Researcher: The target is a site-specific integrase from Bacillus, with this sequence: MEFINSDDIPLFLRVAYEYGYMYYIFFKTLLNTGMRKGEAAALQWSDIDLKNKTISISKTLDFKAASKDELFGDPKTYTSRRIITIDQRLVNELHELRKRQNEDKLQLNEIYHHDLNIVFTRKDGSHLPKSSLFNAFLRILNKAGLEKLPIPPFVTHMLFYSLSQVHQ

The starting minibinder is: SSEFVQMIMNGIQSYIKQYALNNPEAFRKFLIEFGEFVEMMLKDWLDKEEKQEIKDFMKKSLETYKKIGGSDEEVMKEFERFIEKLVQ

In silico complex, binder last:
Amino acid sequence: MEFINSDDIPLFLRVAYEYGYMYYIFFKTLLNTGMRKGEAAALQWSDIDLKNKTISISKTLDFKAASKDELFGDPKTYTSRRIITIDQRLVNELHELRKRQNEDKLQLNEIYHHDLNIVFTRKDGSHLPKSSLFNAFLRILNKAGLEKLPIPPFVTHMLFYSLSQVHQ
Amino acid sequence: SSEFVQMIMNGIQSYIKQYALNNPEAFRKFLIEFGEFVEMMLKDWLDKEEKQEIKDFMKKSLETYKKIGGSDEEVMKEFERFIEKLVQ
Repeated sequence: MEFINSDDIPLFLRVAYEYGYMYYIFFKTLLNTGMRKGEAAALQWSDIDLKNKTISISKTLDFKAASKDELFGDPKTYTSRRIITIDQRLVNELHELRKRQNEDKLQLNEIYHHDLNIVFTRKDGSHLPKSSLFNAFLRILNKAGLEKLPIPPFVTHMLFYSLSQVHQ
Repeated sequence: SSEFVQMIMNGIQSYIKQYALNNPEAFRKFLIEFGEFVEMMLKDWLDKEEKQEIKDFMKKSLETYKKIGGSDEEVMKEFERFIEKLVQ
């Protein structure tokens, strides 16, 4: 998140909120805590203590994983293990995210990936691809007018159109 | 390679196929603009292995360009500049 000046963070987050609530909370978590994108993408609800306002950072998501069994790194060997404190506002927003996620679980039921228990997910509870996170980041920057250079139209068309085709 | 890197390489390959011989000026502009995008935006999202994959792809693409009769000196210069940006 080095690209975003501190003065521009409120605008970025306002546009992110309009873009999508899950992406808003994802980027707000990165900006408020300084955790790595892969650390945030790996967060499970068991890592968050909403009562004591803490997040346990112990693993990163392997965006290249071939299967669910390989999705998370081994917590016992993760050298950047740490516990961070979050403020009440982020706690309330994570509560709302979980509420929305529970509504998706009820609507999708057997289609939903209940076994992963991930905080930041696609609508079906599966992990977010790096390409989806990058696409959201660029679209929010562009709508907010915060990119340092115009995103070339051919980059938007060629790369992000390919994301919507999903070649997974 | 990962789906993220494959998406990037497919985008570049499509542009090579469409413009590299037929419209060298447009292709040179693409290499300049995408190189700037890599430096400013994309680099933070690539790990060392991913950078190396794209670098190797671009080196092979430059070799193929020369092999199929590509000779535009400015295009070759921009290929090399792009590759250099991925080195750090």

Modeller: All structures and binding effects here are computed rather than measured, and may be mistaken.

Researcher: If we change the binder from D to I at position 44 and D to S at position 47, does it hold the target any differently?

Modeller: Yes, it is predicted to lose much of its hold. The binder's D44 sits near a like charge, target E2, while D47, in a loop, forms a salt bridge with target K64. With both replaced, no reliable pose emerges. Losing the bridge may outweigh any relief from repulsion. The start remains the running best.

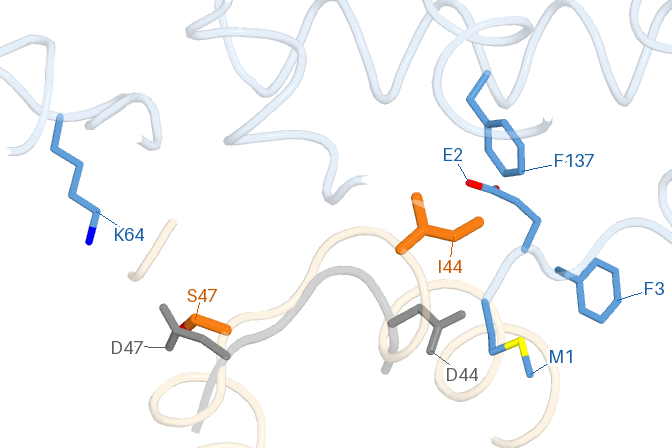
D to I at position 44 and D to S at position 47, with old side chains gray, new ones orange and target residues, including E2 and K64, blue. The close-ups each come from a single predicted structure, whose polar contacts are dashed; the discussion ignores those that don't recur across predictions.

Researcher: Do L to N at position 42 and E to Q at position 49 leave binding intact?

Modeller: No, they badly impair predicted binding, and the binder's placement becomes uncertain. Its L42, in helix 2, lies against target F134, and its E49 pairs with target K64. Polar asparagine probably suits the aromatic ring poorly, and glutamine lacks the charge for a salt bridge. Neither is kept.

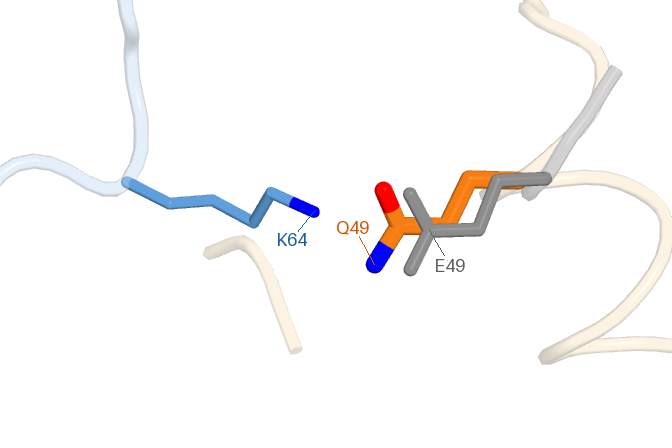
E to Q at position 49, with target K64.

Researcher: Tell me plainly whether Y to F at position 15 with E to W at position 50 helps or harms.

Modeller: It harms predicted binding greatly, so we stay with the start. There, binder Y15 rests on target F154 and binder E50 makes a salt bridge with target K130. This candidate has no dependable pose. Trading that charge for a bulky ring seems more disruptive than removing a hydroxyl, but the effects cannot be separated.

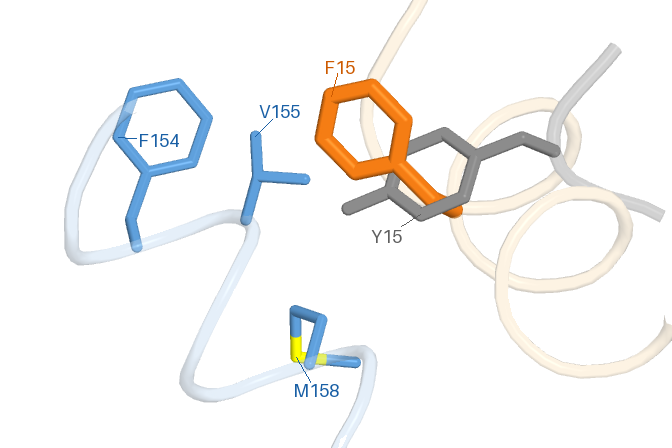
Y to F at position 15, with target F154, V155 and M158.

Researcher: Label M to R at position 40 with M to I at position 41 as gain, loss or neutral.

Modeller: A predicted gain. In helix 2, position 40 trades target K148 for F3 and L149, while position 41 moves from target F3 to F134 and L138. Branched, nonpolar isoleucine may fit that hydrophobic patch well. Binder F34 also picks up target P152, though binder E3 loses its hydrogen bond to target S131. This becomes the running best.

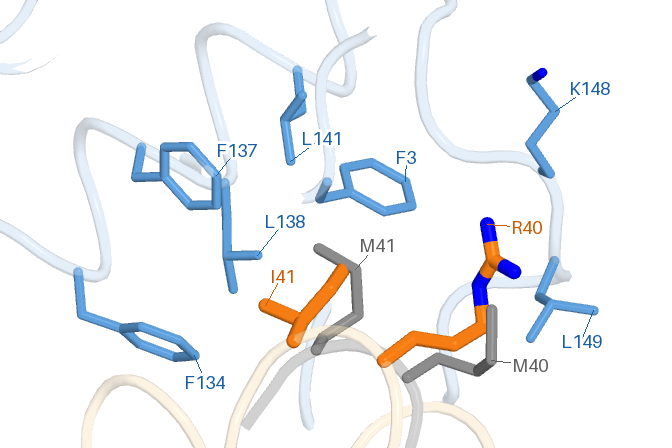
M to R at position 40 and M to I at position 41, with target F3, F134, L138 and L149.

Researcher: With F to D at position 30 and L to E at position 46, does the hold change?

Modeller: Yes, the modelled hold weakens sharply, leaving no trustworthy pose. Binder F30 contacts target P152 and F154, whereas L46 only grazes target K130. Putting a carboxylate against those nonpolar rings is the likelier problem. Both replacements are dropped.

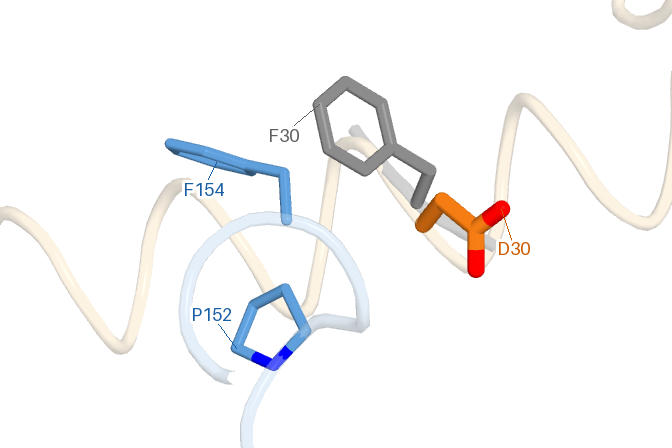
F to D at position 30, overlaid on the earlier pose, with target P152 and F154.

Researcher: Is binding preserved with Q to L at position 18 and F to W at position 37?

Modeller: No, it is predicted to weaken, and the running best stands. Position 18 has no lasting target contact either way, and W37 meets target F134, L138 and V155 just as F37 does. The larger ring might fit less comfortably, but the contacts do not explain the decline.

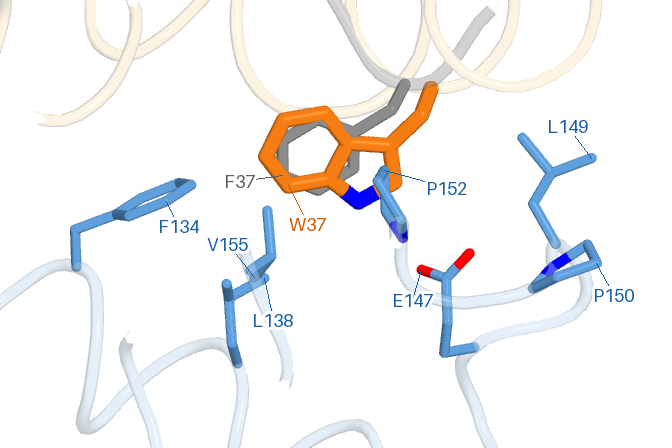
F to W at position 37, with target F134, L138 and V155.

Researcher: Do F to D at position 4 and I to E at position 41 help or harm?

Modeller: They are expected to harm binding severely. Binder F4, in helix 1, lies against target K130, S131 and F134, and I41 against target F134 and L138. The candidate cannot be placed reliably, plausibly because burying two acids around F134 is costly. Neither carries forward.

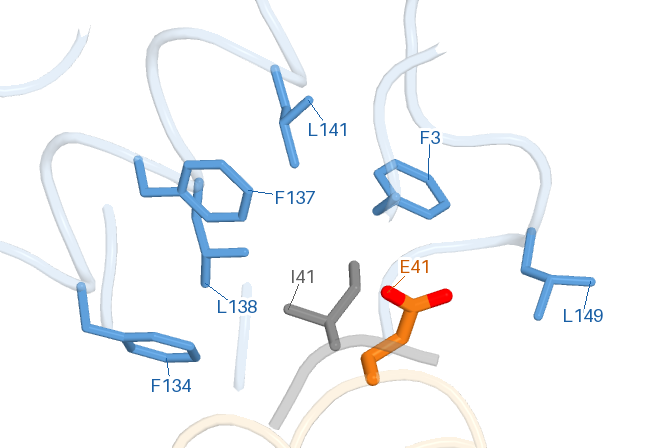
I to E at position 41, overlaid on the earlier pose, with target F3, F134 and L138.

Researcher: Gain, loss or neutral for A to K at position 26 with F to Y at position 79?

Modeller: Neutral, by prediction. These positions, in helices 2 and 4, make no persistent target contact before or after, which may be why the added polarity is tolerated. The running best is unchanged.

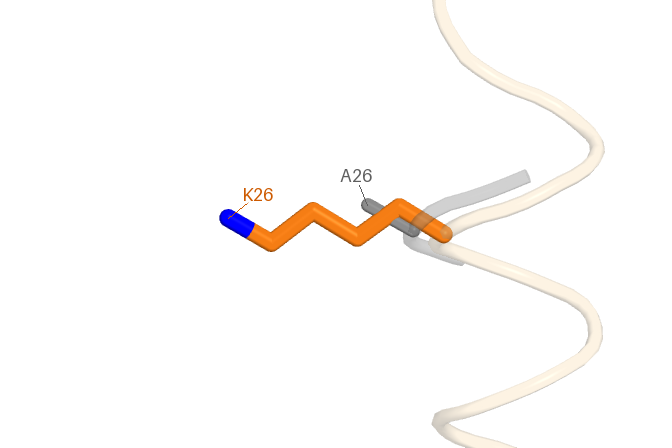
A to K at position 26, with no target residue near enough to draw.

Researcher: If we swap in F to V at position 4 and F to Y at position 34, does the binder hold differently?

Modeller: Yes, its predicted hold is far weaker, and the pose shifts. V4 keeps target S131 and F134 but no longer reaches K130. Y34 keeps target F154 but exchanges P152 and V155 for P150. Binder Y15 and F30 both come off target F154, although binder M7 now meets it. The shorter valine, the added hydroxyl or both may unsettle the packing. We keep neither.

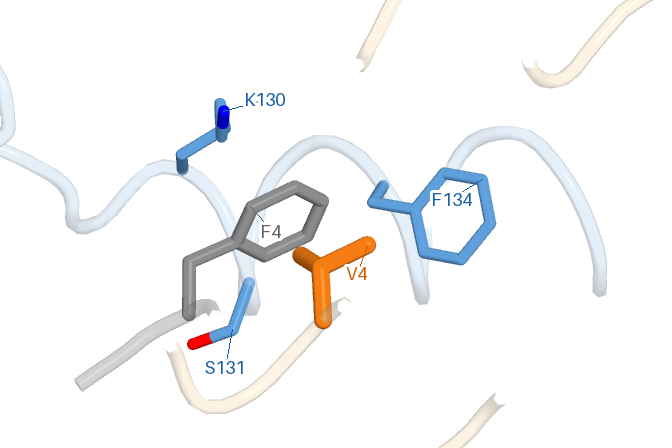
F to V at position 4, with target K130, S131 and F134.

Researcher: Do Y to D at position 15 and K to A at position 55 leave binding intact?

Modeller: Yes, and they improve it in the prediction. D15 touches target F154 as tyrosine does, and position 55, in helix 3, has no stable target contact in either form. Binder E3 gains hydrogen bonds to target S131, which binder M7 also now touches, while binder F34 loses target V155. The benefit may therefore be indirect. Both replacements join the running best.

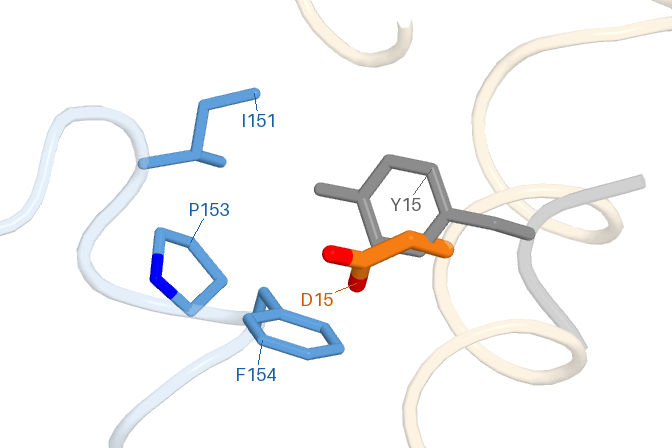
Y to D at position 15, with target I151, P153 and F154.

Researcher: Tell me whether N to G at position 10 with Y to R at position 19 helps or harms.

Modeller: It helps predicted binding, and both carry forward. G10 brushes target Y161, where asparagine has no regular contact, and position 19 only skims target P153 before and after. Binder I8, D15 and E33 gain target F134, H157 and P152 respectively, while E3's bonds to target S131 and E33's contact with target P150 disappear. Helix 1 may be settling a little differently.

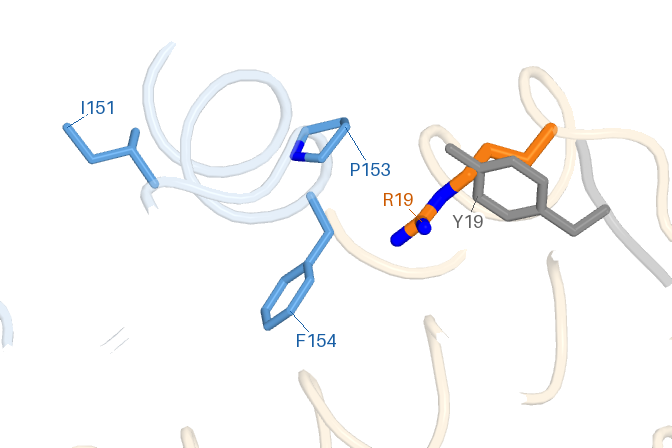
Y to R at position 19, with target I151, P153 and F154.

Researcher: How would you label I to E at position 8 with L to P at position 42?

Modeller: A large predicted loss, with no credible pose. Both original residues lean on target F134. Glutamate brings charge to that ring, and proline, lacking a backbone amide hydrogen, may distort helix 2. The candidate is set aside.

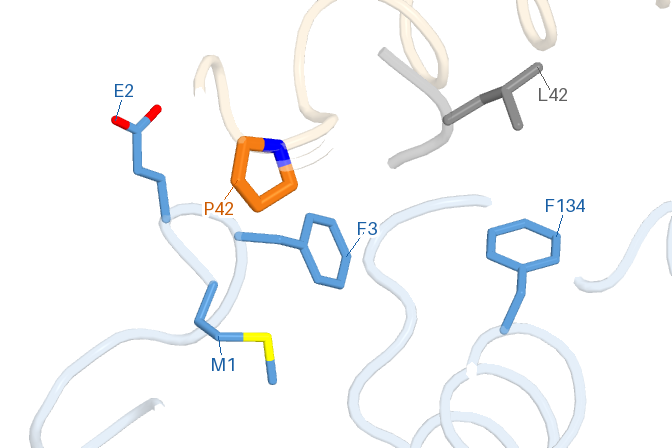
L to P at position 42, overlaid on the earlier pose, with target F3 and F134.

Researcher: Does the hold differ with F to L at position 37 and L to Y at position 42?

Modeller: Yes, the computed hold falls steeply and the pose is unresolved. Binder F37 spans target F134, F154 and M158, and L42 also meets target F134. Leucine may leave a gap at one position while tyrosine crowds the other. F37 and L42 stay.

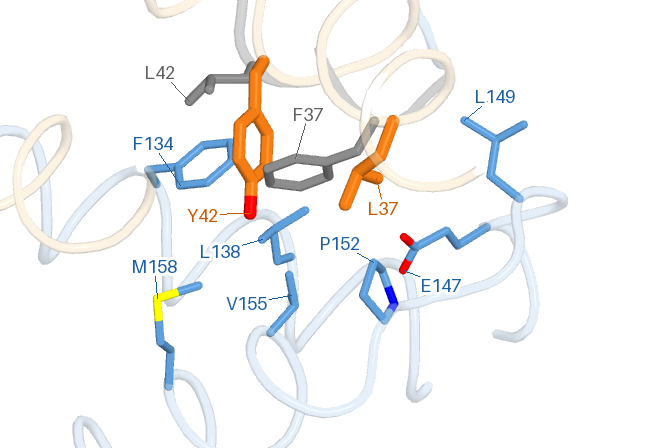
F to L at position 37 and L to Y at position 42, with target F134, L138, V155 and M158.

Researcher: Does binding stay intact with E to S at position 33 and I to K at position 41?

Modeller: No, it is predicted to suffer heavily, so neither is retained. Binder E33 lies along target P152 and F154, and I41 against target F3 and F134. The candidate has no clear placement. Both charges at position 41 now accompany large losses, suggesting a need for a nonpolar residue, though each comes with a second replacement.

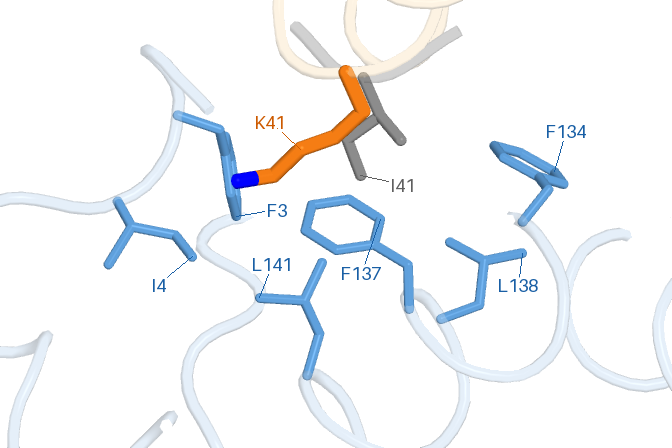
I to K at position 41, overlaid on the earlier pose, with target F3, F134 and L138.

Researcher: Do E to D at position 33 and R to L at position 40 help or harm?

Modeller: Neither, really, as modelled. The shorter D33 keeps target P152 but loses F154. R40 contacts target L149, whereas L40 just grazes target F3. Those lost contacts seem dispensable, and the running best stays as it is.

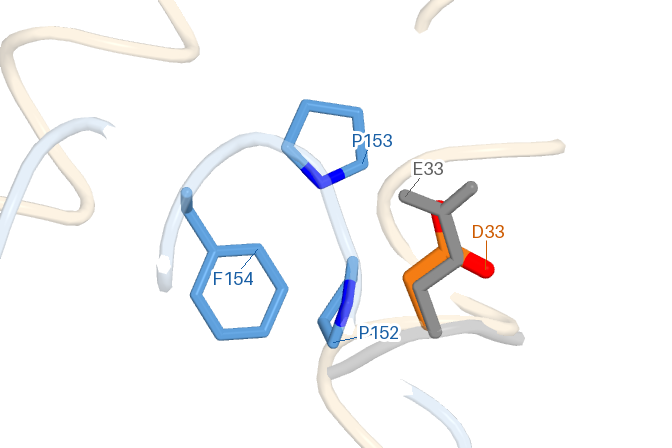
E to D at position 33, with target P152, P153 and F154.

Researcher: Is D to Y at position 15 with F to Y at position 82 a gain, a loss or neutral?

Modeller: A predicted gain, and the new running best. Y15 keeps aspartate's contacts with target P153, F154 and H157 and adds a backbone hydrogen bond to H157. Binder S14 gains a hydrogen bond to that histidine and touches target Y161. Binder F37 regains target L138, while I41 loses target F134. Position 82, in helix 4, has no consistent target contact either way. Since both directions at position 15 accompany gains, the surrounding sequence or the partner replacements probably matter.

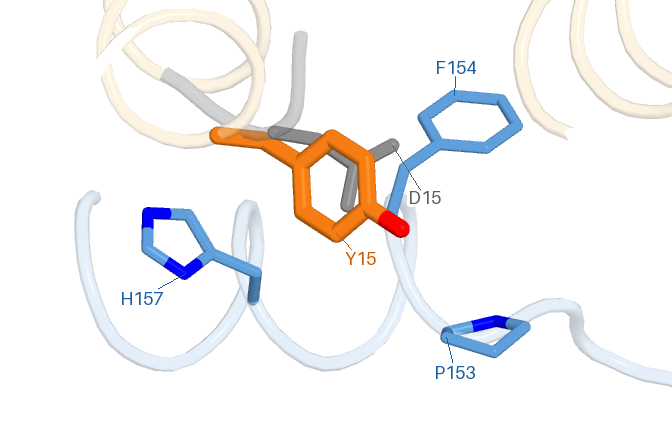
D to Y at position 15, with target P153, F154 and H157.

Researcher: If we swap in S to Y at position 2 and L to F at position 46, does the hold change?

Modeller: Yes, it is predicted to be much weaker. Loop residues S2 and L46 lightly touch target K64 and K130 respectively, and neither new ring finds a lasting partner. The pose shifts, removing the hydrogen bonds from binder S14 and Y15 to target H157. That may explain the loss, though the contacts do not show why the binder moves. Neither replacement is kept.

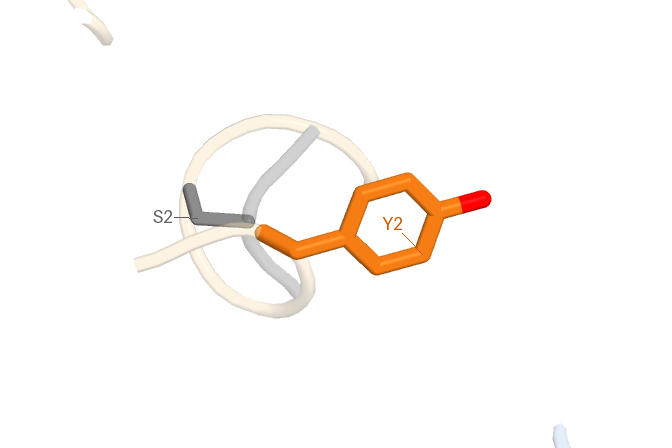
S to Y at position 2, with the old binder overlaid on the new pose and no target residue near enough to draw.

Researcher: Which candidate is best overall?

Modeller: The one carrying G10, R19, R40, I41, A55 and Y82, with position 15 back at tyrosine. Its predicted binding is far better than the start's, and its interface is modelled with confidence.

Its sequence is: SSEFVQMIMGGIQSYIKQRALNNPEAFRKFLIEFGEFVERILKDWLDKEEKQEIADFMKKSLETYKKIGGSDEEVMKEFERYIEKLVQ

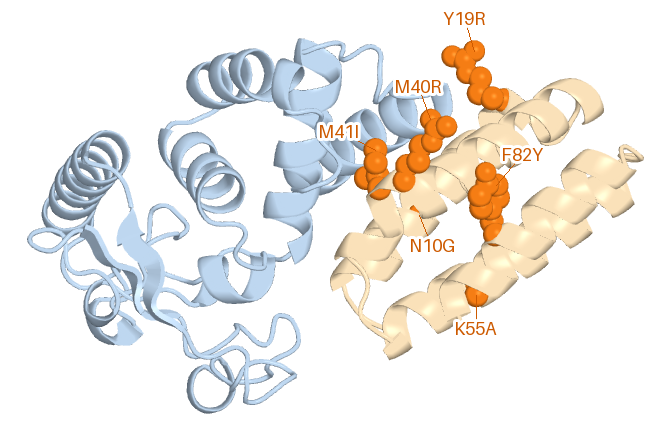
The whole final complex, with the target pale blue, the binder pale orange and side chains that differ from the start as orange spheres.

Researcher: What does this target want from a binder?

Modeller: The predictions favor nonpolar side chains fitted around target F134 and F154. Binder F4, I8, L42 and W45 cover the first; I12, Y15, F30 and F34 cover the second; and F37 spans both. They favor isoleucine at position 41 nearby, hydrogen bonds from binder positions 14 and 15 to target H157, and acids at 47, 49 and 50 facing target K64 and K130.

They disfavor charge at binder positions 4, 8, 30 and 41, asparagine, proline or tyrosine at 42, a larger or smaller residue than phenylalanine at 37, and aromatic rings at 2 and 46 together. Positions 26, 33, 40 and 79 appear more forgiving. Because every candidate changes two residues, each single-position preference remains an inference.